How does a small helical protein grip a surface that is part flat sheet and part glycine-rich loop? That is the problem posed by this site on a DUF4232 domain-containing protein from Streptomycetaceae. Its strands mix greasy and charged side chains, while its loops offer aspartates and exposed backbone.

The target: MAEHGGEGAGDGRADDLEITAKDGTIDGDPDGTVVVELKNRGGRSCAISGYAGVDLKTNAGSLSAKRTGEQAPSAIVKAGESTFFGINYPYNKSGGSGIRVTGVLVTPPNETKTVSLPWPGAATLPVTDGSGSPVKVGPIGSAGQGG

The starting design, a 94-residue minibinder: DDEREDRRRIRRRLRRIFRNYFKRFRRARREGDEALMQFIFNKFFKKMLRIYRKIRSSDLRRFVRRILLRYARQFIKFGKLSASYYAEFRRLLQ

Every structure here is computed, and every outcome is a prediction drawn from a modelled interface, not a measurement. Each round changes the template, the best binder so far.

## Round 1: Position 35

Problem: Binder Ala35, in helix 2, rests against target Glu37. Only changes that improve binding are kept. Does A35K qualify?

Solution: It doesn't; predicted binding drops sharply. The lysine lies against target Ser82 and Phe84 without pairing with Glu37. A long, charged chain probably fits this spot poorly.

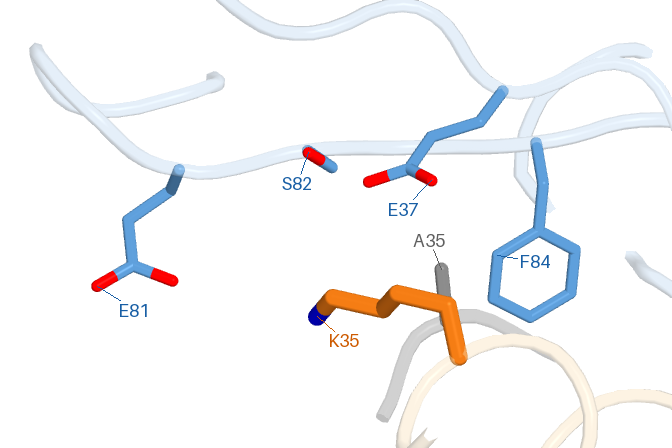
A35K near target Glu37, Ser82 and Phe84, with the old side chain gray, the new one orange and the target blue. Here and below, any dashes link polar atoms that lie close in one sampled model; some don't hold up in repeat predictions, and the text doesn't count them.

## Round 2: Position 39

Problem: Binder Phe39, in helix 2, covers target Thr33, Val35, Phe84 and Gly86. Does F39L tend to improve or spoil binding?

Solution: It is predicted to spoil it badly, and no reliable bound structure emerges. Leucine is greasy too, but probably cannot cover the strands as a flat ring does.

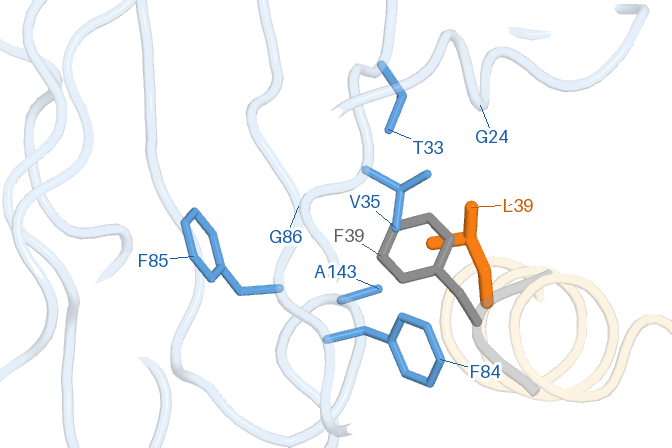
F39L with target Thr33, Val35, Phe84 and Gly86.

## Round 3: Positions 29, 33 and 42

Problem: Binder Arg29 makes no lasting contact, loop residue Asp33 pairs with target Lys22 but sits near target Glu37, and Asn42 leans on target Ala143. What do R29Y, D33S and N42E do together?

Solution: Predicted binding becomes stronger, and this is the new template. Tyr29 stays off the target, Ser33 only grazes Lys22, and Glu42 hydrogen-bonds to the Ala143 backbone. Binder Lys43 and Lys46 gain hydrogen bonds to target Thr33 and Ser142, respectively. Relieving the repulsion with Glu37 may help, but no single change can claim the credit.

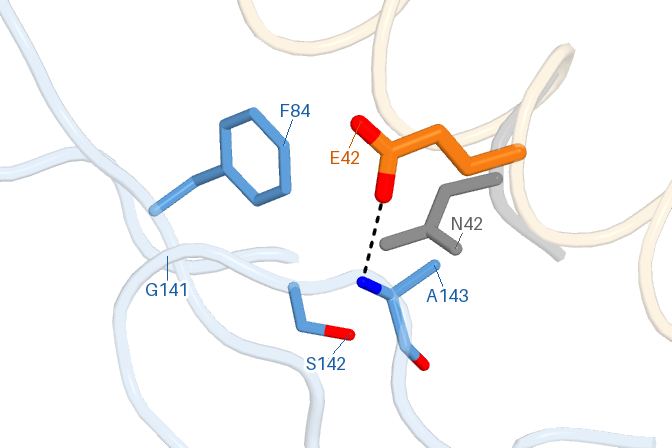
N42E with target Phe84, Ser142 and Ala143.

## Round 4: Position 47

Problem: Binder Lys47, in helix 2, forms a salt bridge with target Asp29. Does K47V earn a place?

Solution: It doesn't; predicted binding falls steeply. Valine hardly reaches Asp29, and helix 1 contacts shift as well. The acidic loop seems to need a long, positive partner here.

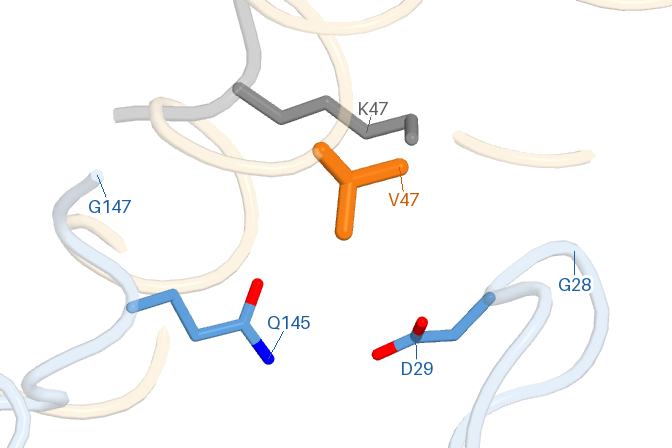
K47V with target Gly28 and Asp29.

## Round 5: Position 39

Problem: In this template, binder Phe39 touches target Ala143 as well as the strands. Does F39L help or hurt here?

Solution: It hurts predicted binding, though less drastically than before. Leucine keeps target Val35 and Phe84 but loses Thr33, Gly86 and Ala143, and the binder's salt bridges to target Asp29 disappear. The ring may help seat the whole helix.

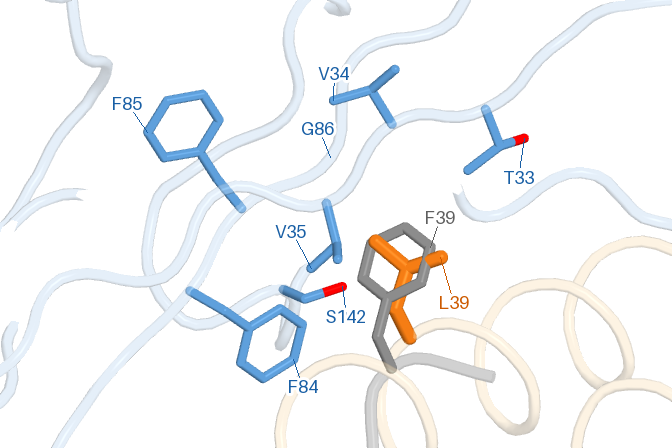
F39L with target Thr33, Val35, Phe84 and Gly86.

## Round 6: Positions 27, 33 and 38

Problem: Binder Arg27 brushes target Asp23, Ser33 grazes target Lys22, and Gln38 lies against target Phe84. What follows from R27H, S33N and Q38I?

Solution: Predicted binding becomes much weaker. His27 has no lasting contact, Asn33 skims Lys22 and Glu37, and Ile38 still meets Phe84. These small shifts do not explain so large a loss.

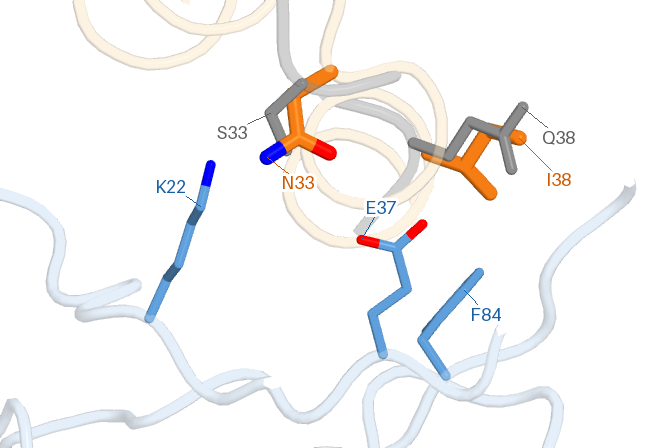
S33N and Q38I with target Lys22, Glu37 and Phe84.

## Round 7: Positions 24, 38 and 39

Problem: Binder Arg24, in helix 1, hydrogen-bonds to the target's Asp23 backbone and rests on its Ile26. Binder Gln38 and Phe39 share target Phe84. Do R24D, Q38R and F39L qualify as an improvement?

Solution: They don't; predicted binding goes far down. Asp24 bonds to the backbone of target Asp27 but brings like charges together. Arg38 reaches the target's Ser82 backbone, Leu39 covers less, and binder Lys47 loses its salt bridge. F39L hurts alone, and the repulsion may add to that.

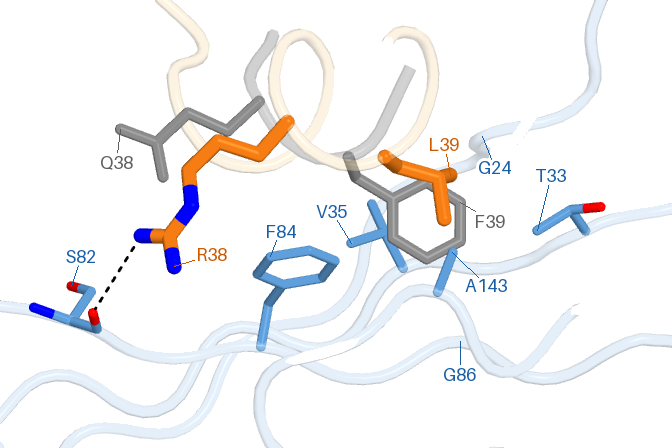
F39L and Q38R with target Thr33, Val35, Ser82 and Phe84.

## Round 8: Position 36

Problem: Binder Leu36, in helix 2, sits against target Val35. Is L36S likely to improve or spoil binding?

Solution: It is predicted to spoil it. Serine makes only glancing contact with target Lys22 and Val35, and new polar bonds from binder Arg24 do not compensate. A small hydroxyl side chain is probably poor cover for a greasy valine.

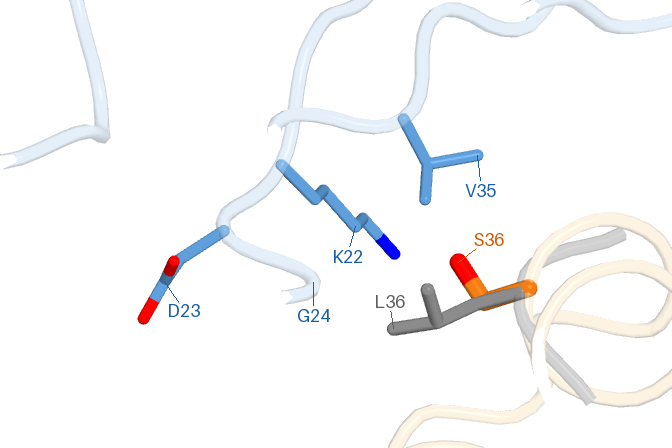
L36S with target Lys22 and Val35.

## Round 9: Position 61

Problem: Binder Arg61, in helix 3, has no regular partner on the target. What consequence does R61K have?

Solution: Essentially none for predicted binding, so the template stays. Lysine keeps the charge and likewise stays clear of the target.

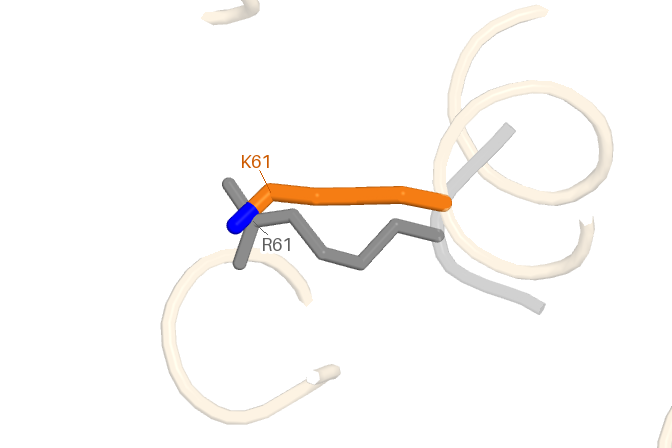
R61K, with no target residue near enough to draw.

## Round 10: Position 42

Problem: Binder Glu42, in helix 2, hydrogen-bonds to the target's Ala143 backbone. Does E42A make the cut?

Solution: It doesn't; predicted binding is flat. Alanine nestles against Ala143, while binder Lys46 trades target Ser142 for a salt bridge with target Glu70. The glutamate's hydrogen bond appears dispensable.

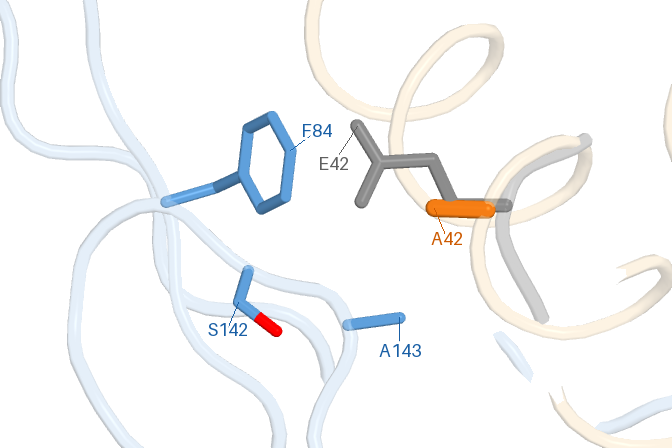
E42A with target Phe84, Ser142 and Ala143.

## Round 11: Position 39

Problem: Binder Phe39 spans the target's strands from Val35 to Phe84. Does F39S tend to help or harm?

Solution: It harms predicted binding severely, leaving no trustworthy placement of the binder. Serine has neither the ring's size nor its greasiness, and presumably leaves the patch uncovered.

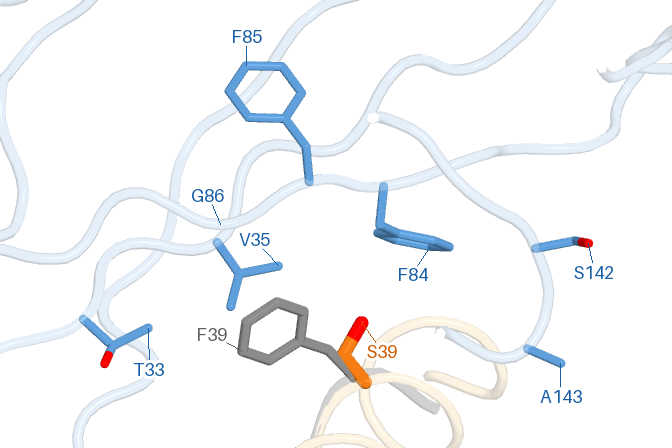
F39S with target Thr33, Val35, Phe84 and Gly86.

## Round 12: Position 43

Problem: Binder Lys43, in helix 2, forms a salt bridge with target Asp29 and a hydrogen bond with target Thr33. What does K43R do to binding?

Solution: Predicted binding becomes stronger, and Arg43 joins the template. It gives up Asp29 but hydrogen-bonds to target Thr33, Asn88 and the backbone of Ala143 and Gly144, while lying against Gln145 and Gly146. Arginine's flat guanidinium group donates hydrogen bonds in several directions, which likely lets it tie strands and loop together.

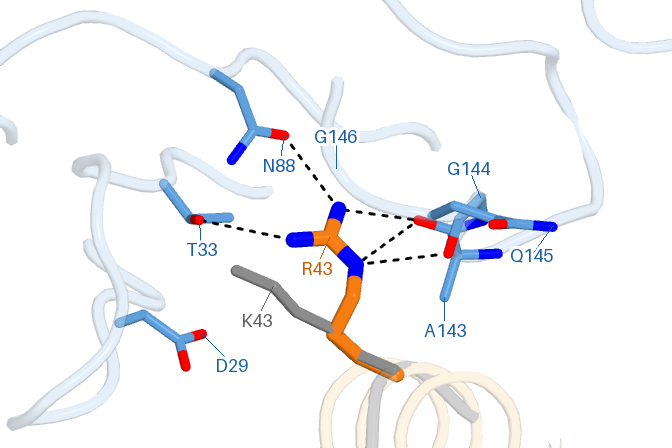
K43R with target Asp29, Thr33, Asn88, Ala143 and Gly144.

## Round 13: Positions 33, 39 and 43

Problem: Binder Ser33 skims target Lys22, Phe39 covers the strands, and Arg43 holds the loop around target Gly144. Are S33Q, F39L and R43E worth keeping?

Solution: They aren't; predicted binding plunges, and the binder finds no dependable position. F39L is already costly, and glutamate cannot donate arginine's hydrogen bonds, but each change's share is unknown.

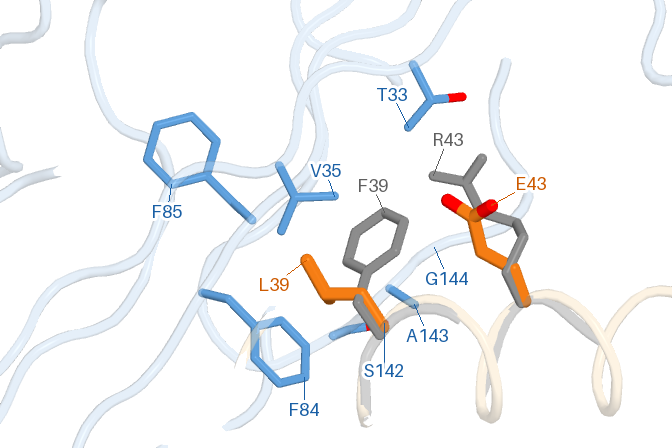
R43E and F39L, laid onto the template's pose, with target Thr33, Val35, Phe84, Ala143 and Gly144.

## Round 14: Position 35

Problem: Binder Ala35 still rests on target Glu37. Does A35V improve or spoil binding?

Solution: It seems to do neither in the prediction, so alanine stays. Valine touches target Phe84 as well as Glu37. There appears to be room for a compact, uncharged group, but no reward for the extra bulk.

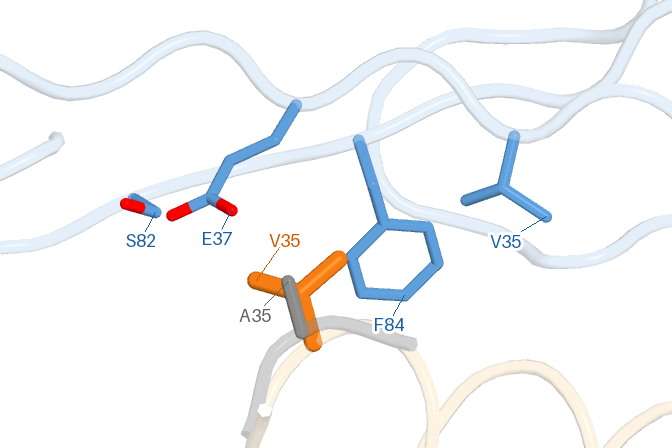
A35V with target Glu37 and Phe84.

## Round 15: Positions 23, 24 and 50

Problem: Binder Lys23 pairs with target Asp27, Arg24 meets target Asp23 and Ile26, and Arg50 hydrogen-bonds to target Gln145. What is the effect of K23N, R24Y and R50S?

Solution: Predicted binding becomes far weaker. Asn23 and Ser50 lose touch with the target, Tyr24 lies on target Gly24 and Ile26, and binder Arg43 loses its bonds to target Asn88 and Ala143. Shedding so much positive charge probably suits this acidic site poorly, though the changes cannot be separated.

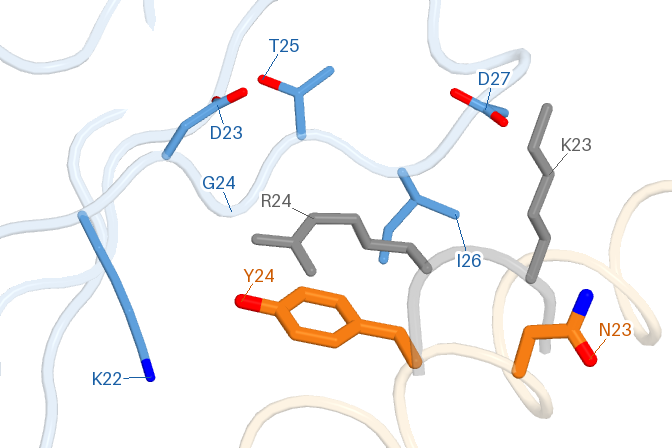
R24Y and K23N with target Asp23, Gly24, Ile26 and Asp27.

## Round 16: Positions 24, 74 and 90

Problem: Binder Arg24 contacts target Asp23 and Ile26, while Gln74 in helix 3 and Arg90 in helix 4 have no lasting partners. Do R24A, Q74A and R90A qualify?

Solution: They don't; predicted binding is about level. Ala24 only brushes target Thr25 and Ile26, and the other alanines stay off the target. Losing Arg24 therefore seems unlikely, by itself, to explain rounds 7 and 15.

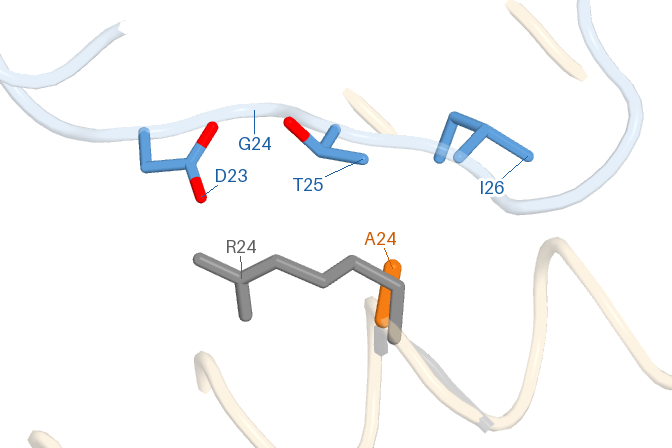
R24A with target Asp23, Thr25 and Ile26.

## Round 17: Position 64

Problem: Binder Val64, in helix 3, makes no consistent target contact. Does V64A help or hinder?

Solution: Neither, by the prediction, and the template stands. Alanine is also away from the interface, and the smaller side chain appears tolerated.

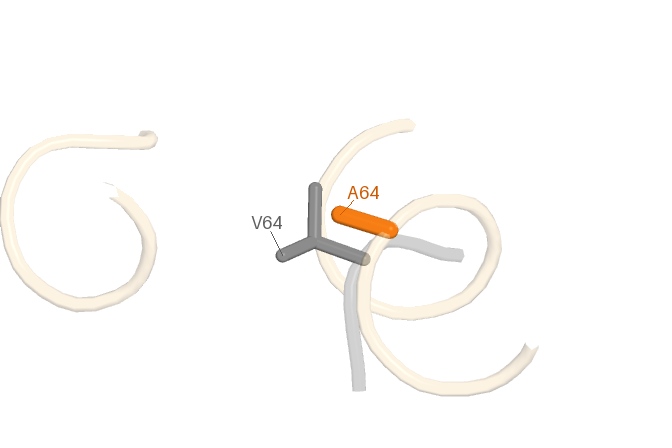
V64A, with no target residue within drawing range.

## Round 18: Position 90

Problem: Binder Arg90, in helix 4, does not engage the target. What consequence does R90K have?

Solution: Predicted binding is about unchanged, so arginine stays. Lysine finds no partner either, and binder Leu36 slips off target Lys22 at no evident cost.

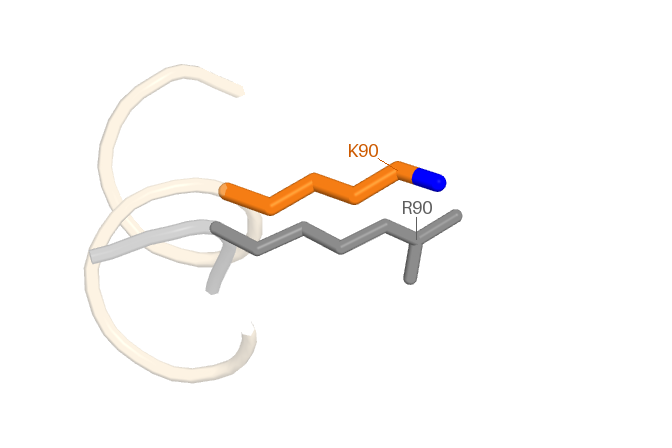
R90K, with no target residue close enough to show.

## What the target wants

The best design comes from round 12 and carries R29Y, D33S, N42E and K43R. Its modelled interface is confident, and it is predicted to bind far better than the start.

Its sequence: DDEREDRRRIRRRLRRIFRNYFKRFRRAYREGSEALMQFIFERFFKKMLRIYRKIRSSDLRRFVRRILLRYARQFIKFGKLSASYYAEFRRLLQ

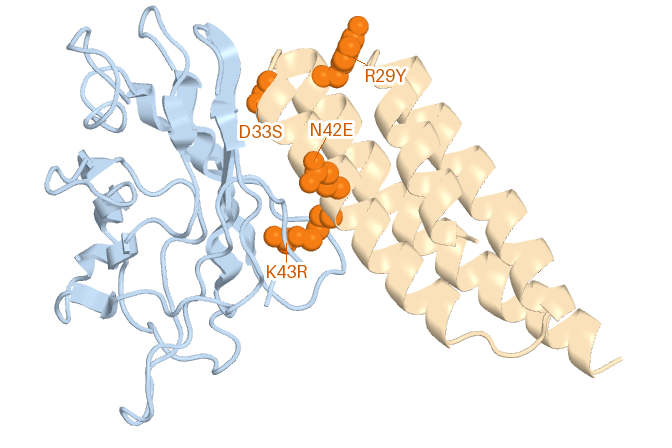
The final complex, with the target pale blue, the binder pale orange and side chains that differ from the start as orange spheres.

The predictions favor an interface built on binder helix 2. Position 39 wants phenylalanine's broad ring over target Thr33, Val35, Phe84 and Gly86, with a greasy Leu36 beside it on target Val35. Position 43 favors arginine, linking the target's strands to the backbone of its Ala143 and Gly144. Position 47 favors a long, positive side chain facing target Asp29, and position 35 something compact and uncharged.

Binder Asn20 and Tyr21 meet the target's acidic loop throughout the lineage, but are never varied. Binder Lys23 and Arg50 look worth keeping, on the evidence of a combined change only. Positions 24 and 42 accept alanine, and the changes tried at 61, 64, 74 and 90 make little predicted difference.

The models argue against shrinking binder Phe39 or Leu36, putting lysine at 35, or removing the charge at 47. More tentatively, they discourage placing acidic side chains beside the target's own.